Antibody side chains against the THUMP domain of human THUMP domain-containing protein 1

The antibody Fv covers one side of the THUMP domain of human THUMP domain-containing protein 1: a helix bearing both acidic and basic side chains, the edge of a neighboring strand, and a loop with exposed hydrophobic residues. Heavy CDR3 reaches the strand, light CDR1 meets the start of the helix, and light CDR2 spans helix and loop.

Target: DMYKTKKKKTRVILRMLPISGTCKAFLEDMKKYAETFLEPWFKAPNKGTFQIVYKSRNNSHVNREEVIRELAGIVCTLNSENKVDLTNPQYTVVVEIIKAVCCLSVVK

Starting design: VH: QVQLVQSGAEVKKPGASVKVSCKASGYTLTDDYINWMRQAPGQGLEWMGWIDVKDGETTYADKFQGRVTFTLDTSISTAYMELSRLRSDDTAVYYCARAQRETAGHAFDKWGQGTLVTVSS VL: DVVMTQSPLSLPVTLGQPASISCRSSQSDLDNNHDLVVHWYLQKPGQSPQLLIYLDDLQIWGVPDRFSGSGSGTDFTLKISRVEAEDVGVYYCMQSGHEPSTFGQGTKLEIK

Folding the sequences together gives this model.
């Protein structure tokens, strides 16, 4: 829990900020970065159910389906017990492309 | 817990219309696509089209253009499919299914239980 | 429309033996610089379809590991390493990269 609370207006618990990283928005750079970035959640003996969510603010040359397929493949390579769950995943891997920058994060 | 619950079976005469409901349960219908498929007895699945829940935009397969209408009542998390000028070959089980906007490939990860519509004279 | 052609359409299999189902598309998505993506569904007797394989080859939680997908371009395959009695049903491939989304004809798997 890295979030410093400045405006606690409700009894809602402390908000957890996702861990994020950035890389160049090219598929090979994204794959290379993801292989290390995702380890804390998905490398054996850790395991979980997950989905990949892709967000883009500007037009991108990166193919959305290819990115999701490749990143999901990395998760499964880190531990074959990781499974996709599109309904109630334990983890959501968020890929956000803003111009030439890719932001990766994992949220629960 | 996440479910799509469809209305019950219908028996209709040729020339009539049918309206099938698809209610989201265990989540709120706000930002998905709802797809409609049908399956005639002993036959395969046939895609009829979709409605974008976010803005109400619809796409209909050419075969159904002009006879089918998809609508929403987001206040009760329910999508509707209405098929008009029914013919005997419209006898089928009709399914709704969701596809989530931000996941790739438009996979149908949740399906309703199906609604049998029988068109007979 | 992209036509998805499955083979075989009928697949009698002995319990415990492997099974393989082919799905071939009439075209790839070359104009959009995208590969087609294919999902696999199983419709068990009396049930609605359920998602089995996501994005060609990704396994879904709750689906037995004996199911696997592969393929690219225009040729896609679903394999069952050891068929069990509960695997009986109709298997459909579906592409969703081009509108309209189109299903293969279905492959009916039966225990012989």
């Amino acid at each position: 829990d890295m979030y410093k609370t400045k405006k606690k207006k409700t009894r809602v618990i402390l908000r957890m900020l996702p861990i994020s990283g950035t890389c160049k928005a090219f598929l090979e750079d994204m794959k290379k970065y993801a292989e290390t970035f995702l380890e804390p959640w998905f490398k054996a003996p850790n395991k979980g159910t997950f989905q990949i969510v892709y967000k883009s603010r500007n037009n991108s040359h990166v193919n959305r389906e290819e990115v999701i397929r490749e990143l999901a493949g990395i998760v499964c390579t880190l531990n074959s017990e990781n499974k996709v769950d599109l309904t109630n995943p334990q983890y959501t891997v968020v890929v956000e492309i803003i111009k030439a920058v890719c932001c990766l994060s994992v949220v629960k | 817990q996440v479910q799509l619950v469809q209305s019950g079976a219908e028996v209709k005469k040729p020339g009539a219309s049918v309206k099938v409901s698809c209610k989201a349960s265990g989540y709120t219908l706000t930002d998905d696509y709802i797809n409609w498929m049908r399956q005639a007895p002993g036959q395969g699945l046939e895609w009829m089209g979709w409605i974008d829940v976010k803005d109400g935009e619809t796409t209909y397969a050419d075969k159904f253009q002009g006879r089918v209408t998809f609508t929403l009542d987001t206040s009760i998390s329910t999508a509707y499919m209405e098929l008009s000028r029914l013919r005997s070959d419209d006898t089928a089980v009709y399914y709704c299914a969701r596809a989530q906007r931000e996941t790739a490939g438009h996979a149908f990860d949740k399906w309703g239980q199906g609604t049998l519509v029988t068109v007979s004279s | 429309d992209v036509v998805m052609t499955q083979s075989p359409l009928s697949l009698p299999v002995t319990l415990g033996q492997p099974a393989s189902i082919s799905c071939r598309s009439s075209q790839s998505d070359l104009d959009n610089n995208h590969d087609l993506v294919v999902h696999w569904y199983l419709q068990k007797p009396g049930q609605s379809p359920q998602l089995l394989i996501y994005l060609d080859d990704l396994q879904i939680w709750g689906v037995p590991d004996r199911f696997s997908g592969s393929g690219s371009g225009t040729d896609f395959t679903l394999k069952i390493s050891r068929v069990e009695a509960e695997d009986v049903g109709v298997y459909y491939c579906m592409q969703s990269g081009h509108e309209p989304s189109t299903f293969g004809q279905g492959t009916k798997l039966e225990i012989k």

All structures and outcomes here come from computation, and no affinity has been measured. Binder residues are marked heavy or light and numbered sequentially along each chain; unmarked residues belong to the target. Each step alters the best design so far, called the template.

1. Light His34 to Ser, light Asp56 to Tyr and light Leu58 to Val go in together. The histidine hydrogen-bonds to Asn63, the aspartate forms a salt bridge with Arg69, and the leucine rests on Ala72 and Val84. The variant ranks about level with the start, which stays the template. Serine finds no lasting partner, tyrosine lies against Arg69, and valine keeps the leucine's contacts, so new packing may offset the lost polar bonds.

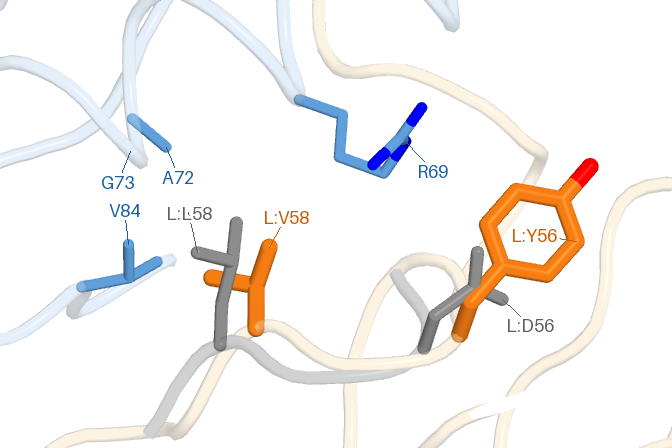
Light Leu58 to Val and light Asp56 to Tyr, with old side chains gray, new ones orange, and target Arg69, Ala72, Gly73 and Val84 blue. Dashes in these pictures mark polar contacts in a single prediction; the text counts only contacts that most of the models share.

2. Light Gln59 to Arg replaces a residue that hydrogen-bonds to Lys83 and pairs backbones with Val84. Predicted binding is essentially unchanged, and the swap is not kept. Both bonds disappear and the arginine sits near the positive charge of Lys83; the contacts do not explain why this costs so little.

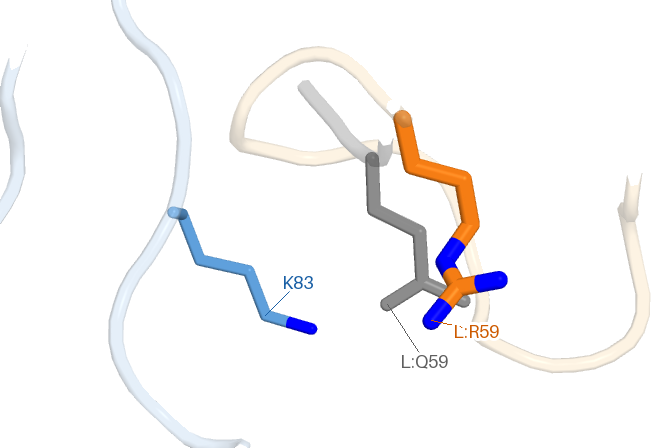
Light Gln59 to Arg beside target Lys83.

3. The swaps are light Asp35 to Tyr, at a salt bridge with Arg69, and light Ile60 to Phe, at a contact with Val84. The pair comes out slightly behind in the prediction. Tyrosine spreads over Asn63, Glu65, Glu66 and Arg69, and phenylalanine covers Val84 through Leu86. The extra packing may not quite repay the loss of that salt bridge and of hydrogen bonds to Asn63 and Lys83.

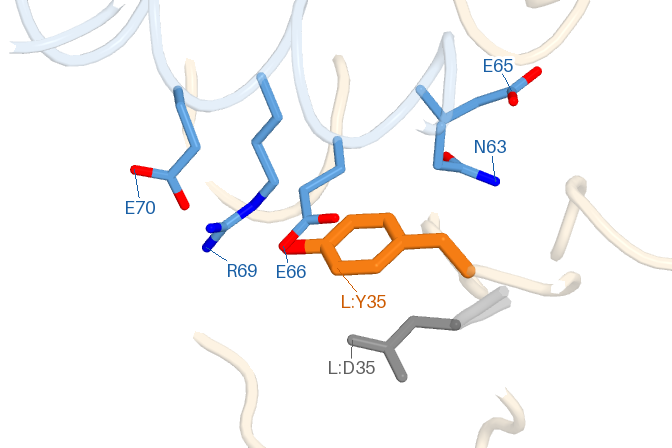
Light Asp35 to Tyr among target Asn63, Glu65, Glu66 and Arg69.

4. This step combines heavy Glu102 to Gly, light Val37 to Arg and light Leu58 to Phe. The glutamate touches Val53, forms a salt bridge with Lys55 and makes backbone hydrogen bonds to Tyr54 and Arg64; the valine touches Glu65, and the leucine Ala72 and Val84. The combination is computed to be favorable and becomes the template. Glycine keeps the Tyr54 bond, while phenylalanine lies along the helix over Arg69, Ala72, Gly73 and Cys76. The new arginine leans on Arg69 despite their shared charge, and light Asp57 gains a salt bridge there. Small helix residues plausibly leave a shelf for an aromatic ring, though no single swap can be credited.

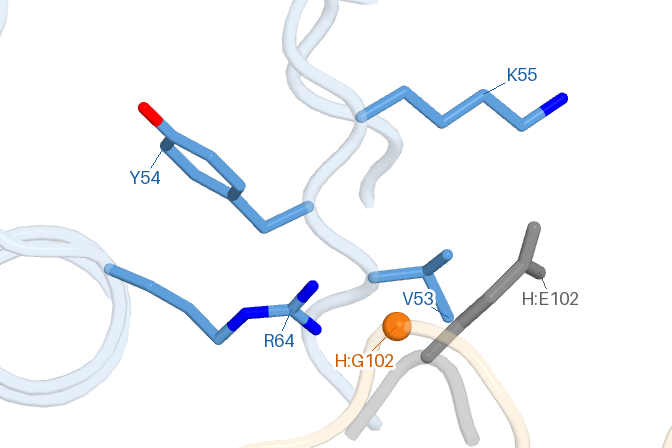
Heavy Glu102 to Gly near target Val53, Tyr54, Lys55 and Arg64.

5. Heavy Thr103 to Ser takes a methyl group from a residue that only grazes Gln51, Ile52, Val53, Arg64, Ile68 and Leu86. The swap is computed to be neutral, so threonine stays. Serine still brushes Ile52 and Ile68, and the methyl seems to contribute little.

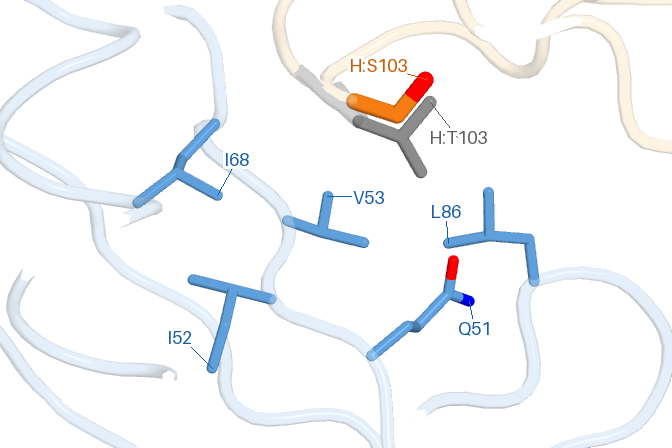
Heavy Thr103 to Ser amid target Gln51, Ile52, Val53, Ile68 and Leu86.

6. Heavy Gly102 to Leu is joined by heavy Thr103 to Ala and light Leu30 to Pro. The glycine bonds to the Tyr54 backbone, the threonine skims the target, and light Leu30 has no consistent contact. This variant ranks far worse. It cannot be placed reliably on the target, so there are no contacts to explain the drop. Altered loop shapes are one possibility, since removing glycine and adding proline both restrict the backbone.

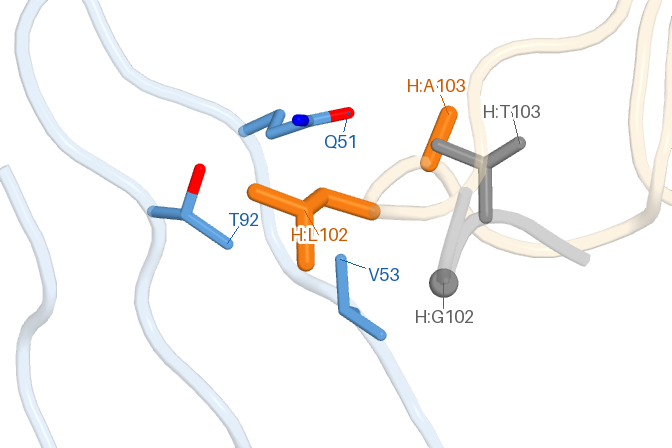
Heavy Gly102 to Leu and heavy Thr103 to Ala near target Gln51, Val53 and Thr92, with the old binder superposed on the new pose.

7. Here the swaps are heavy Gly102 to Glu, light Arg37 to Ile and light Phe58 to Asn, at residues touching Tyr54, Arg69 and the helix shelf respectively. Together they are expected to reduce affinity sharply, and the modelled binding position is too uncertain to interpret. Glutamate was compatible with the starting interface, so a small polar amide in place of the ring is a reasonable suspect, although it is not tested alone.

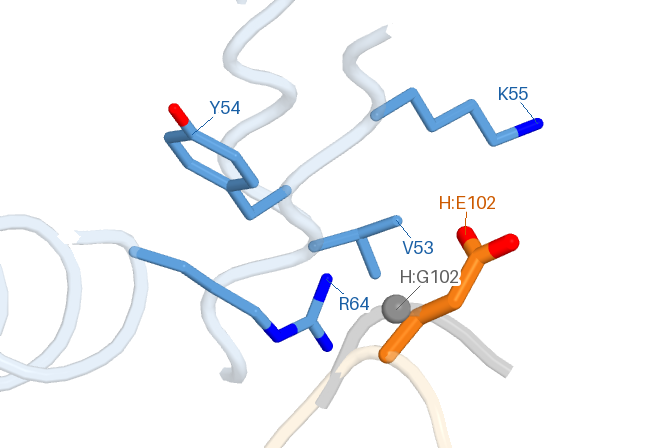
Heavy Gly102 to Glu with target Val53, Tyr54, Lys55 and Arg64.

8. Heavy Gly102 to Leu, heavy Thr103 to Leu and light Phe58 to Leu replace the Tyr54 partner, its loosely fitting neighbor and the ring on the helix. The design comes out far behind in the prediction. Heavy Leu102 keeps the Tyr54 bond and adds Val53 and Lys55, heavy Leu103 meets Gln51 and Leu86, and light Leu58 falls back to Ala72 and Val84. Heavy Asp109 loses its hydrogen bond to Thr87. Crowding by the strand and poorer coverage of the helix could both contribute.

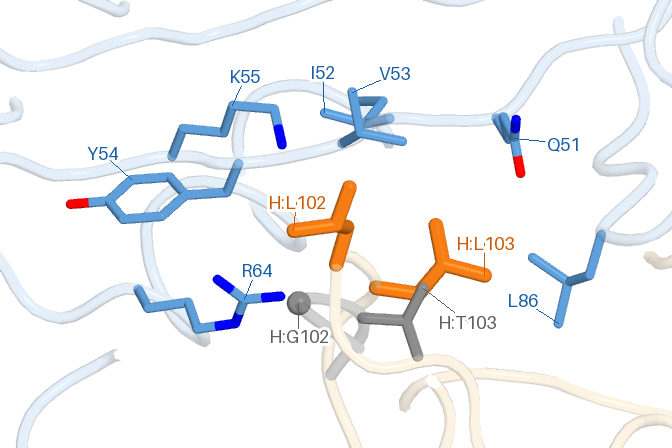
Heavy Gly102 to Leu and heavy Thr103 to Leu by target Gln51 through Lys55, Arg64 and Leu86, with the old binder overlaid on the new pose.

9. Heavy Gln100 to Lys changes a side chain that hydrogen-bonds to the backbone of Leu86. It is predicted to boost binding slightly and is carried forward. Lysine keeps the bond, while light Asp56 loses its salt bridge with Arg69. A charged amine may suit the backbone carbonyl better than an amide does, but the contacts show no clear cause.

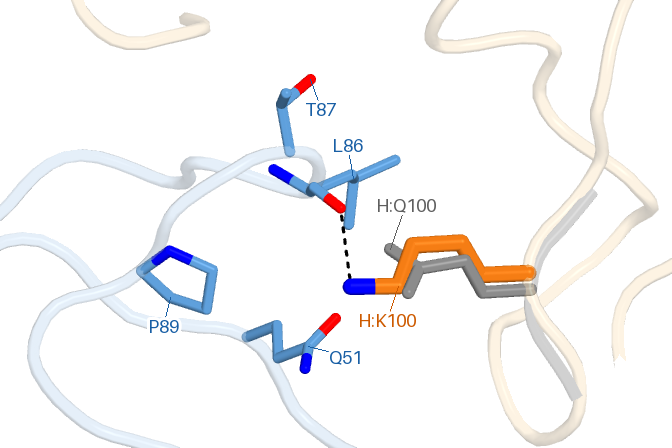
Heavy Gln100 to Lys near target Gln51, Leu86, Thr87 and Pro89.

10. Heavy Arg101 to Ile, light Arg37 to Ile and light Asp57 to Ser each remove a charge. The first residue hardly reaches Val53, the second lies against Arg69, and the third forms a salt bridge with Arg69. The ranking barely moves, and the template stands. Both isoleucines make only glancing contact and serine has no stable partner, but light His34 now hydrogen-bonds to Arg69. Removing a repulsion and an attraction together may roughly cancel.

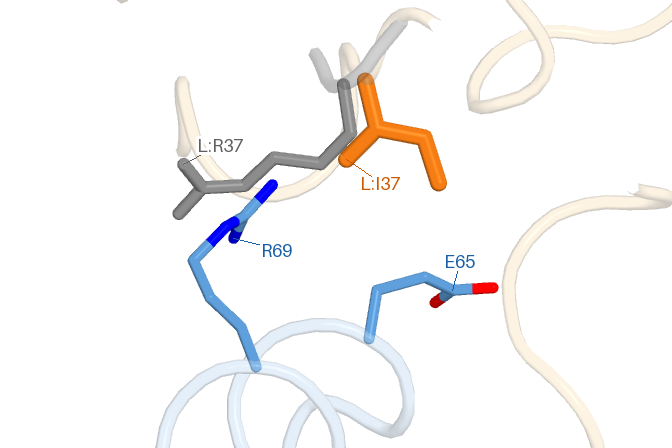
Light Arg37 to Ile beside target Glu65 and Arg69.

11. Heavy Gly105 to Glu is paired with heavy Asp109 to Val. The glycine's backbone bonds to Glu65, and the aspartate touches Leu86 and hydrogen-bonds to Thr87. The pair ranks slightly better and enters the template. Glutamate retains the backbone bond and adds a salt bridge with Arg64, while valine keeps only the Leu86 contact. Either the charge pair or a nonpolar neighbor for Leu86 could supply the small gain.

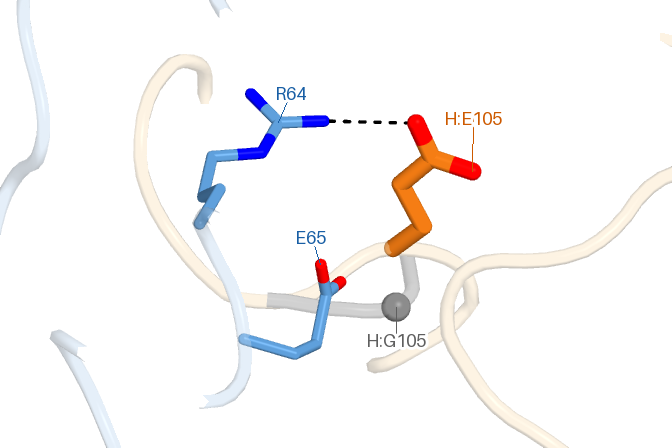
Heavy Gly105 to Glu with target Arg64 and Glu65.

12. Heavy Glu105 to Tyr alters the salt-bridge partner of Arg64, and light Arg37 to Asp reverses the charge lying against Arg69. No appreciable change in affinity is expected, and neither is adopted. Tyrosine rests on Arg64 and keeps the backbone bond to Glu65. Aspartate pairs with Arg69 as light Asp57 lets go, so the target arginine appears simply to trade partners.

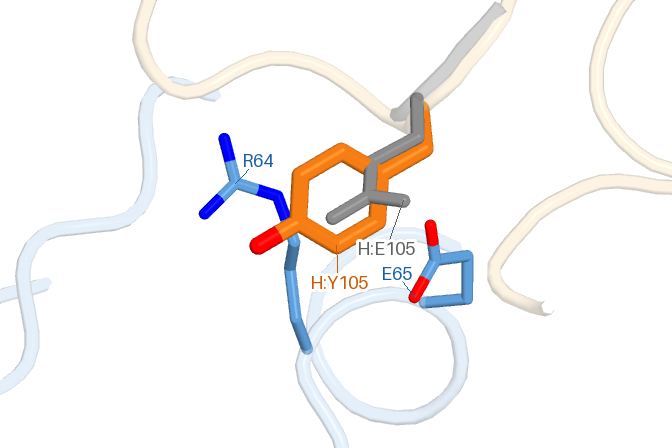
Heavy Glu105 to Tyr with target Arg64 and Glu65.

13. Light Arg37 to Tyr comes with light Trp61 to Gln. The arginine contacts Arg69; the tryptophan lies on Thr49 and Lys83 and pairs backbones with Val84. The prediction is about even, leaving the template in place. Tyrosine covers Glu65, Glu66 and Arg69, while glutamine preserves the tryptophan's contacts and adds Asp85. This suggests that the indole ring is dispensable.

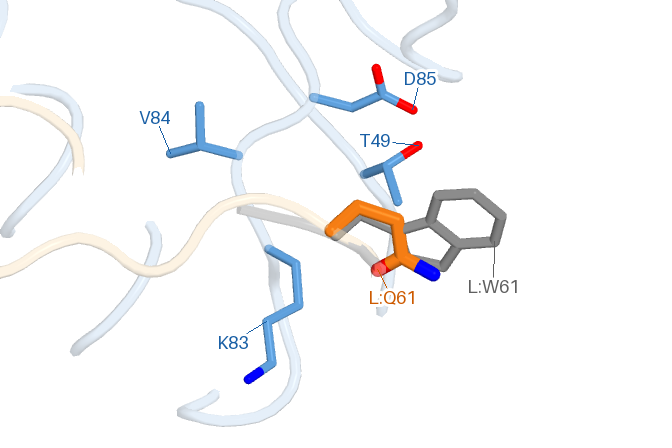
Light Trp61 to Gln near target Thr49, Lys83, Val84 and Asp85.

14. Heavy Gly102 to Leu and light Phe58 to Leu revisit the Tyr54 partner and the ring over Arg69, Ala72, Gly73 and Cys76, this time leaving heavy Thr103 alone. They are predicted to diminish binding. Heavy Leu102 keeps the Tyr54 bond and adds Val53 and Lys55, but heavy Glu105 loses its backbone bond to Glu65, and light Leu58 reaches only Ala72 and Val84. The glycine, the ring or both probably matter; this step cannot separate them.

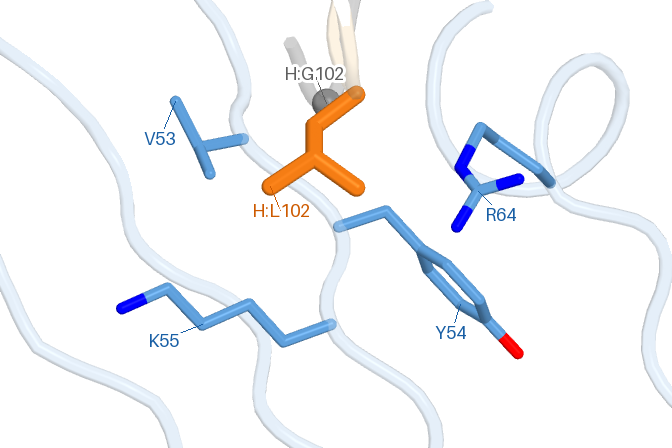
Heavy Gly102 to Leu beside target Val53, Tyr54, Lys55 and Arg64.

15. The step joins heavy Thr103 to Ser, heavy Val109 to Asp and light Gln59 to Arg. The threonine sits loosely between strand, helix and loop, the valine touches Leu86, and the glutamine bonds to Lys83 and Val84. The variant ranks alongside the template, which is retained. Serine makes a backbone bond to Arg64 and aspartate regains Thr87, perhaps balancing the bonds lost when arginine settles near Lys83.

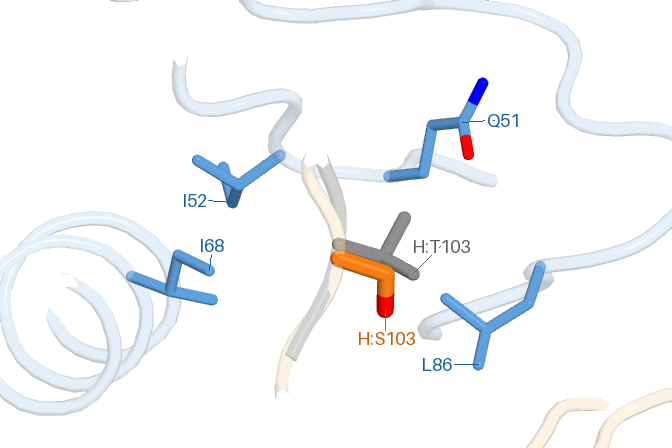
Heavy Thr103 to Ser among target Gln51, Ile52, Ile68 and Leu86.

16. Heavy Val109 to Phe and light Ile60 to Phe enlarge the residues touching Leu86 and Val84 respectively. The pair is computed to be strongly unfavorable. The heavy-chain ring contacts Leu86 and Thr87, and the light-chain ring Val84, Asp85 and Leu86, while light Leu55 and light Asp56 lose contacts with the helix. Two rings converging on Leu86 may crowd the loop and shift the Fv. The milder result in step 3 hints that the heavy-chain swap, or the pairing, accounts for much of the cost.

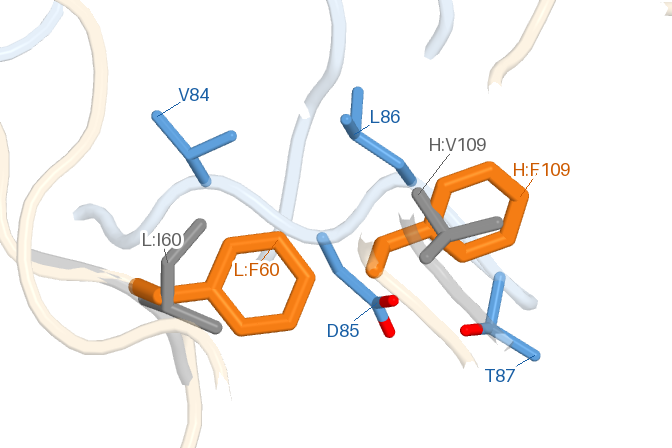
Light Ile60 to Phe and heavy Val109 to Phe around target Val84, Asp85, Leu86 and Thr87.

17. Heavy Glu105 to Gly, heavy Val109 to Asp and light Arg37 to Ile replace the partners of Arg64, Leu86 and Arg69. The result is a near tie in the prediction, and the template holds. Glycine gives up the salt bridge and just brushes Glu65, aspartate recovers the Thr87 bond, and isoleucine rests on Glu65. These changes may compensate for one another, in keeping with the narrow margin in step 11.

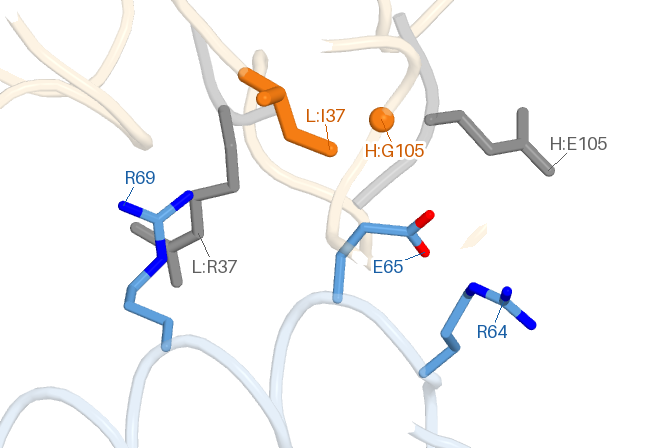
Light Arg37 to Ile and heavy Glu105 to Gly near target Arg64, Glu65 and Arg69.

The best design overall is the template from step 11. It carries heavy Gln100 to Lys, heavy Glu102 to Gly, heavy Gly105 to Glu, heavy Asp109 to Val, light Val37 to Arg and light Leu58 to Phe. It ranks far better than the start, and its interface is predicted with confidence.

Final design: VH: QVQLVQSGAEVKKPGASVKVSCKASGYTLTDDYINWMRQAPGQGLEWMGWIDVKDGETTYADKFQGRVTFTLDTSISTAYMELSRLRSDDTAVYYCARAKRGTAEHAFVKWGQGTLVTVSS VL: DVVMTQSPLSLPVTLGQPASISCRSSQSDLDNNHDLRVHWYLQKPGQSPQLLIYLDDFQIWGVPDRFSGSGSGTDFTLKISRVEAEDVGVYYCMQSGHEPSTFGQGTKLEIK

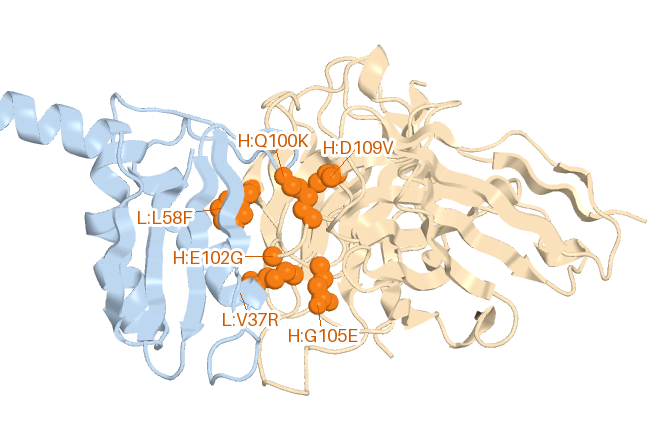
The final complex, with the target pale blue, the binder pale orange and side chains that differ from the start as orange spheres.

Against this target, the predictions favor glycine at heavy 102, pairing with the Tyr54 backbone, together with phenylalanine at light 58, lying on the helix over Ala72 and Gly73. Their separate contributions remain unresolved. On the target loop, they slightly prefer lysine at heavy 100 for the Leu86 backbone, and accept modest side chains at heavy 109 and light 60. Light Tyr54 covers Ile68, Val84 and Leu86, and light Asp65 pairs with Lys83, though neither is varied. Light Gln59 and light Trp61 bond to the Val84 backbone, yet each tolerates the replacement tried.

The charged part of the helix is fairly permissive. Glutamate at heavy 105 and aspartate at light 57 complement Arg64 and Arg69, but variants without them can rank similarly, and light 37 accepts basic, acidic, aliphatic or aromatic side chains. What the predictions disfavor are combinations that replace both the heavy 102 glycine and the light 58 ring, fill heavy 102 and 103 with leucines, risk stiffening the binding loops, or put phenylalanines at both heavy 109 and light 60. Several of these reach additional target residues and still rank worse, so fit appears to matter more than added bulk.